Q: What is the target, and where does the binder sit?

A: It is a stress-response A/B barrel domain-containing protein from the grass family, Poaceae. The site is a largely hydrophobic face of strands, bordered by charged residues and loops.

Q: The target sequence is: MAEVKHLCLVKFKEGVVVEDILKGMADLAAQMDMVKSFEGKDVLNQEMLTQGFTHVFSLTFASADDLTAYMAHEKHAAFAATFMAALEKVVVIDFPVVIAKPPPQA

The starting 90-residue minibinder is: SVRIVSMSVSPAPEPNTSILTVRFTDGTIVDAEVERLSSGRLDVNLDVRARRITADDFEDIIVQAVLAVLYTFGGPIDRVPVERVELDDQ

How do they meet?

A: The binder's first helix lays F58, I62, V63, V66, L67 and L70 across target L9, F53, V56, I93 and F95, and a binder loop pairs with the backbone of target V92. All structures and binding outcomes here are computational predictions, not measurements. Each variant is compared with the parent, the best design so far, and its substitutions are kept only if it ranks better.

Q: What comes of changing the binder's I to M at position 53 and E to F at position 59?

A: Predicted binding is reduced. In the helix, E59 forms salt bridges with target K5 and K41, hydrogen-bonds to S58 and rests against L7 and F95. Phenylalanine keeps only the L7 contact. Loop position 53 is marginal either way, so the lost polar contacts are the likelier cause.

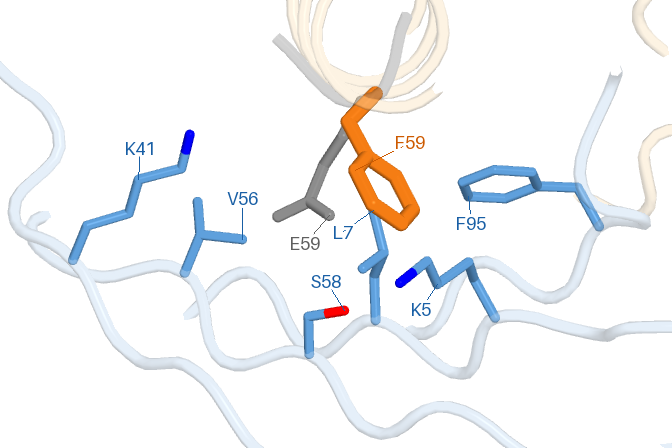
E to F at position 59, old side chain gray and new orange, with target residues including K5, K41 and S58 in blue. These views use one predicted model apiece and draw its polar contacts as dashes; only those that persist from model to model count as bonds in the text.

Q: And S to E at position 10, with R to S at position 52?

A: Predicted binding is unchanged. Strand position 10 makes no lasting contact, and loop position 52 only grazes the target's tail with either side chain.

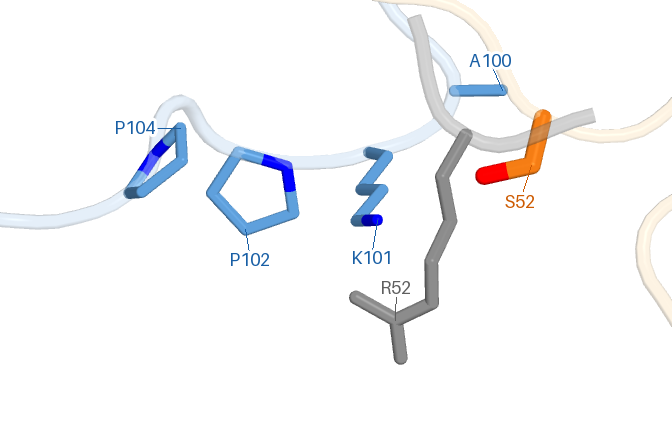
R to S at position 52, near target A100, K101 and P102.

Q: What about R to H at position 52 alone?

A: It ranks about level with the parent. Histidine settles against target P102, which arginine only brushes, without evident benefit.

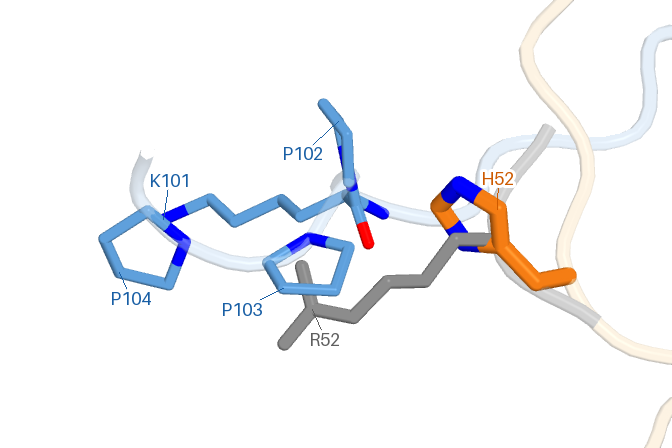
R to H at position 52, with target K101 through P104.

Q: How about D to E at position 60 and L to E at position 87?

A: The ranking holds steady. Helix position 60 loses its salt bridge to target K41, suggesting that bridge is dispensable, while loop position 87 stays peripheral.

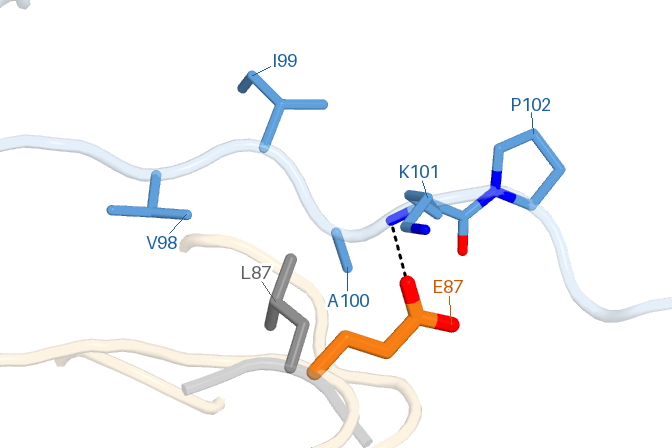
L to E at position 87, with target V98 through P102.

Q: What follows from I to T at position 4 and E to H at position 59?

A: The variant ranks worse. Histidine leans on target K5 but loses both salt bridges and the hydrogen bond. Loop position 4 gives up only faint contacts, which again points to the missing carboxylate.

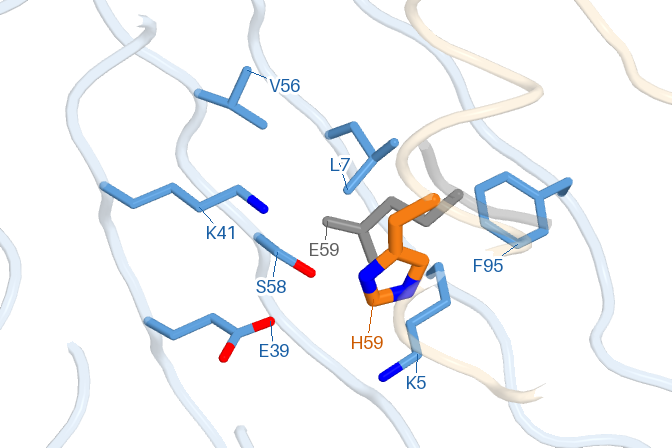
E to H at position 59, with target K5, K41 and S58.

Q: And Q to R at position 64, with R to I at position 84?

A: Predicted binding is improved, making this the new parent. In the helix, Q64 hardly reaches target N45, whereas arginine hydrogen-bonds to target Q46 and pairs with the negative E47. Strand position 84, previously without stable contact, now puts a hydrophobic side chain against target P96 and V98. Either or both could be responsible.

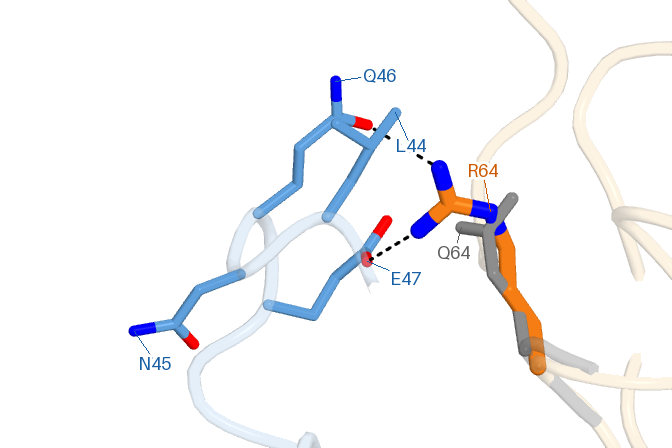
Q to R at position 64, with target N45, Q46 and E47.

Q: What about S to E at position 8 and P to D at position 76?

A: Predicted binding is greatly reduced. Neither strand position 8 nor loop position 76 holds the target before or after. Yet the binder shifts, and its I62 and V63 lose target I93 and V56, suggesting an indirect effect.

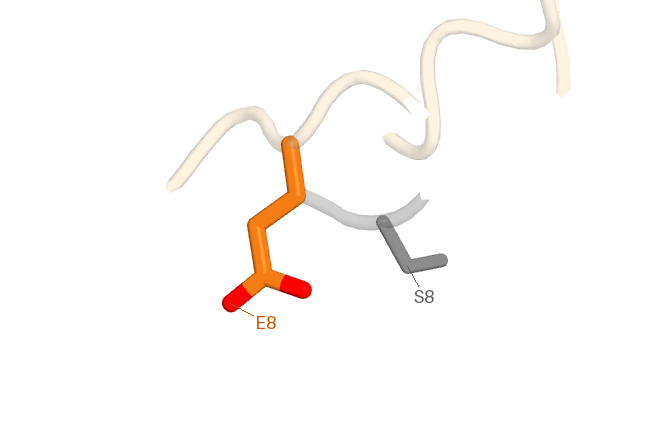
S to E at position 8, with the old binder overlaid on the new pose and no target residue close enough to draw.

Q: How do R to Q at position 64 and D to E at position 78 fare?

A: They rank worse. Glutamine gives up the bonds to target Q46 and E47, while loop position 78 keeps its backbone bond to target V92. That supports a role for the arginine without isolating it.

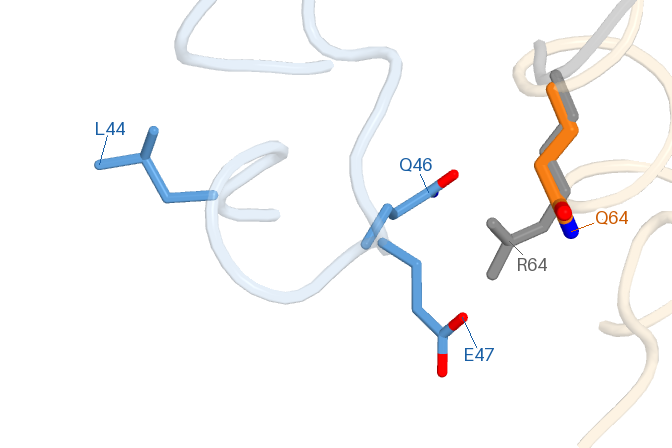
R to Q at position 64, with target L44, Q46 and E47.

Q: And R to K at position 52, with R to M at position 79?

A: This ranks far worse. The binder's loop residue R79 lies against target V92 and forms a salt bridge with D94, and methionine does neither. Since position 52 tolerates other replacements, losing R79 probably matters more.

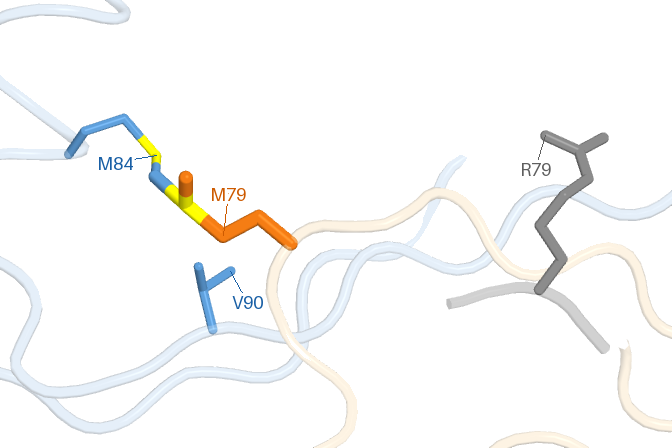
R to M at position 79, with target M84 and V90 and the old binder overlaid on the new pose.

Q: What does P to D at position 76 do alone?

A: It sharply reduces predicted binding. Neither residue engages the target, but the helix loses contacts with target I93, V56 and T50. Proline's rigidity may help shape the loop in this parent, though the contacts do not establish that.

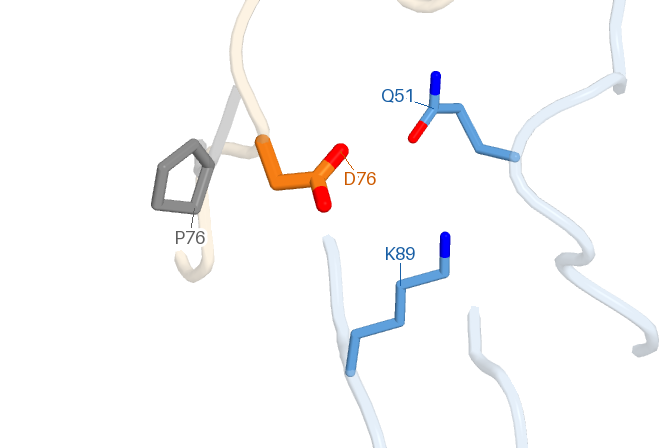
P to D at position 76, with target Q51 and K89.

Q: What about R to M at position 52 and E to D at position 59?

A: Predicted binding is essentially unchanged. Position 52 remains marginal. The shorter aspartate loses target K41, S58, L7 and F95 but keeps the K5 salt bridge. Phenylalanine and histidine both lack that bridge, so negative charge seems to be what counts.

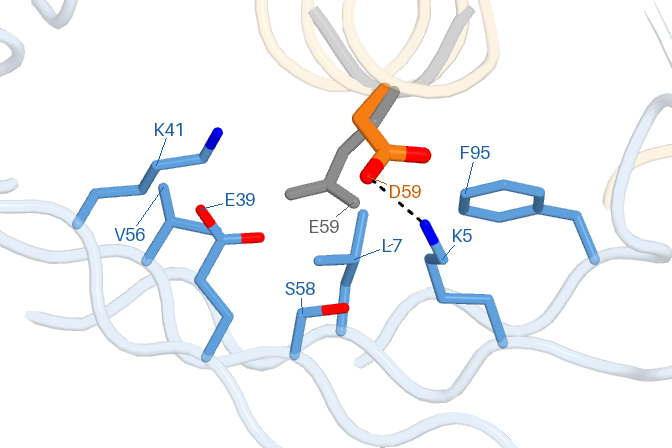
E to D at position 59, with target K5, K41 and S58.

Q: And E to L at position 59, with V to D at position 66?

A: The variant ranks far worse, and its placement on the target cannot be predicted reliably. It removes the acid facing target K5 and puts a charge where the helix meets hydrophobic target I93. Both are plausibly costly.

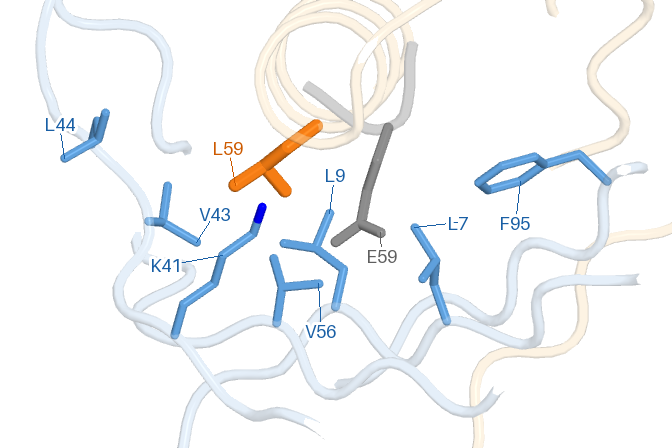
E to L at position 59, overlaid on the parent's pose, with target L7, K41 and F95.

Q: How about R to G at position 52 and D to F at position 78?

A: Predicted binding is reduced. Phenylalanine keeps the backbone bond and adds packing with target V90 and V92, but binder R64 loses its salt bridge to target E47. Glycine may also loosen its loop, so the cause is unclear.

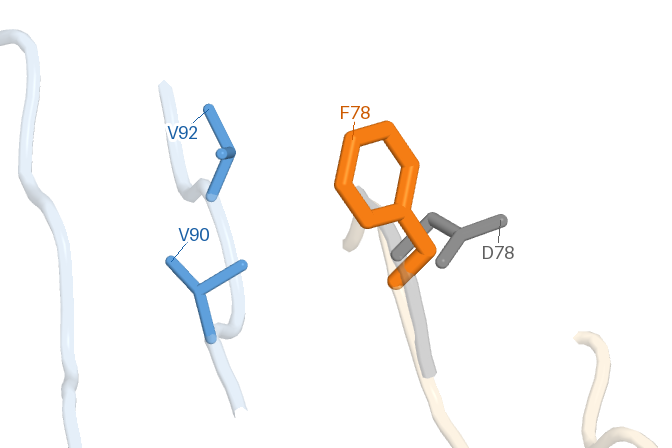
D to F at position 78, with target V90 and V92.

Q: What comes of R to V at position 3 and L to F at position 70?

A: The rank is about the same. Loop position 3 loses a glancing contact with target E47. In the helix, phenylalanine retains target Q51 and F53 and also reaches V91, so there appears to be room for a ring.

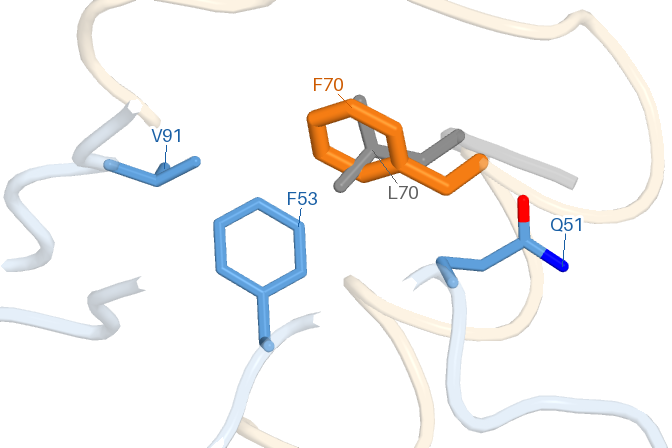
L to F at position 70, with target Q51, F53 and V91.

Q: And L to E at position 87 alone?

A: It ranks worse. In this parent, L87 rests against target V98, a hydrophobic contact that glutamate loses. The leucine is less engaged in the starting design, which may explain why the earlier pair containing this substitution is neutral.

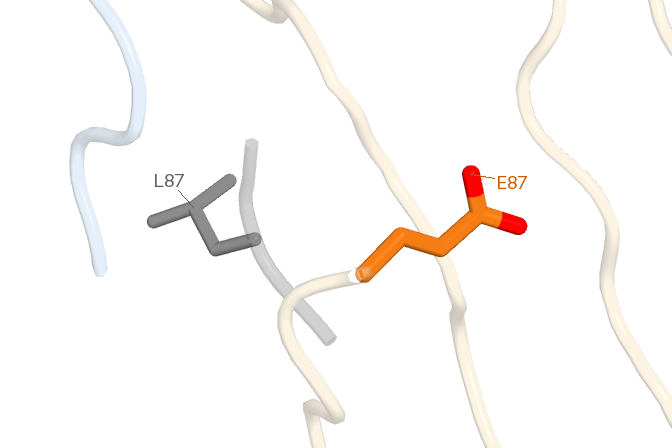
L to E at position 87, with the old binder overlaid on the new pose and no target residue within drawing range.

Q: What about L to V at position 67 and I to S at position 77?

A: Predicted binding is greatly reduced. In the helix, L67 reaches target L9, T50 and F53, while the shorter valine meets M48 instead. In the loop, polar serine loses isoleucine's contact with target V91. Both hydrophobic losses may contribute.

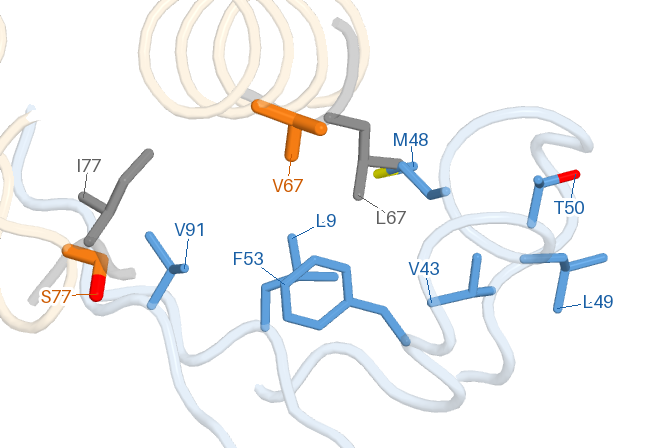
L to V at position 67 and I to S at position 77, with target L9, M48, F53 and V91.

Q: How do I to V at position 53 and P to D at position 76 fare?

A: They rank better, and both enter the parent. Valine trades a backbone bond to target A100 for light contacts along V98 to A100, and aspartate just reaches target K89. Because aspartate alone ranks far worse, valine appears to make the difference in this pairing, but the contacts do not explain how.

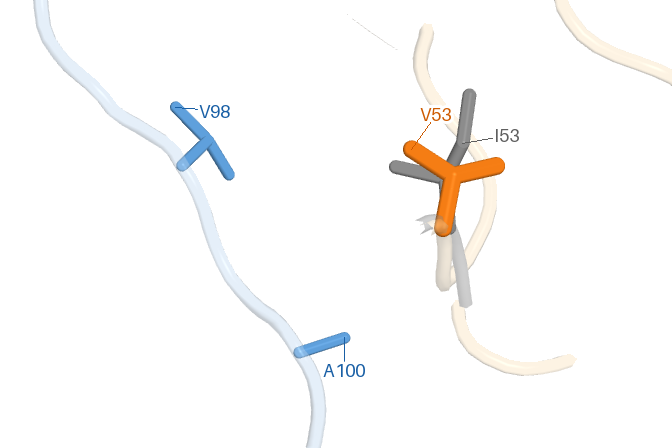
I to V at position 53, with target V98 and A100.

Q: And R to M at position 3, with V to R at position 63?

A: This ranks far worse. Position 3 loses only slight contacts. Arginine at 63 keeps valine's contact with target V56 and adds L9 and a salt bridge to E47. However, it brings a bulky charge onto a hydrophobic patch near the target's positive K41, which probably outweighs those gains.

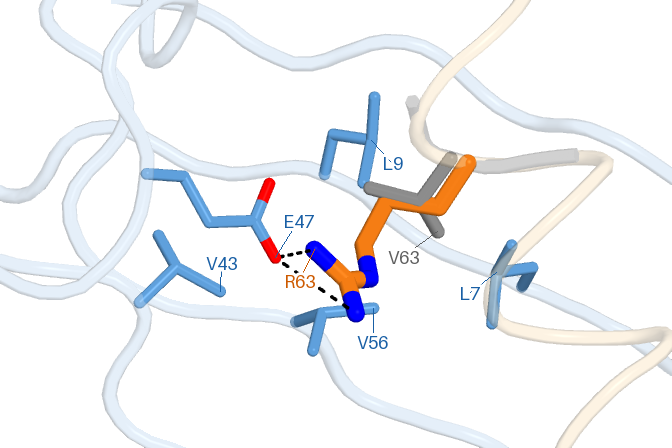
V to R at position 63, with target L9, E47 and V56.

Q: What does F to L at position 58 do?

A: It improves predicted binding and is kept. Both side chains sit against target F95, but binder residues 52 to 54 now gain contacts with target I99 and K101, including a backbone hydrogen bond, while binder R52 and L87 lose packing with target A100 and V98. The smaller helix residue may let the neighboring loop settle along the target's tail.

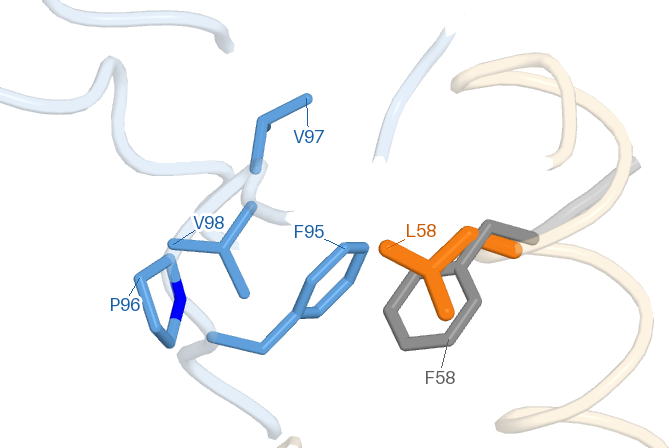
F to L at position 58, with target F95 through V98.

Q: Which design is best overall?

A: That variant, which ranks far better than the start. It carries I to V at position 53, F to L at position 58, Q to R at position 64, P to D at position 76 and R to I at position 84.

Its sequence is: SVRIVSMSVSPAPEPNTSILTVRFTDGTIVDAEVERLSSGRLDVNLDVRARRVTADDLEDIIVRAVLAVLYTFGGDIDRVPVEIVELDDQ

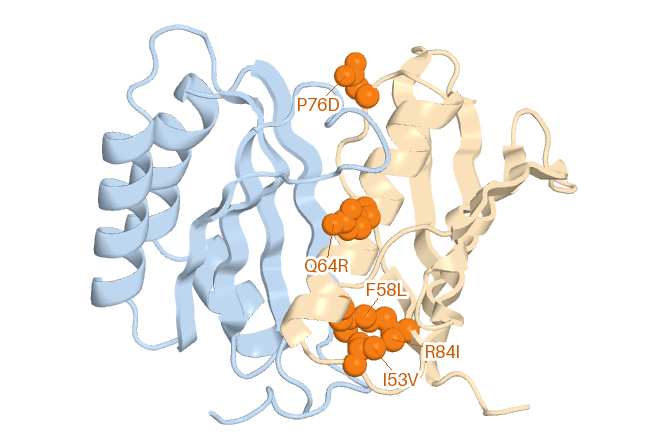
The final complex, target pale blue and binder pale orange, with side chains that differ from the start as orange spheres.

Q: What does this target want from a binder?

A: The predictions favor a hydrophobic helix face at binder positions 58, 62, 63, 66, 67 and 70, with leucine over phenylalanine at 58 and either at 70. Binder I77 and I84 extend that surface to target V91, P96 and V98.

Around it, they favor complementary charges: an acid at binder position 59 for target K5, and arginines at 64 and 79 for target E47 and D94. Backbone bonds join binder positions 78 and 80 to target V92, and position 53 to the target's tail.

They disfavor charges at binder positions 63 and 66, smaller side chains at 67 and 77, and losing the acid at 59, though these lessons come from paired substitutions. Aspartate at 76 is best avoided unless valine at 53 accompanies it.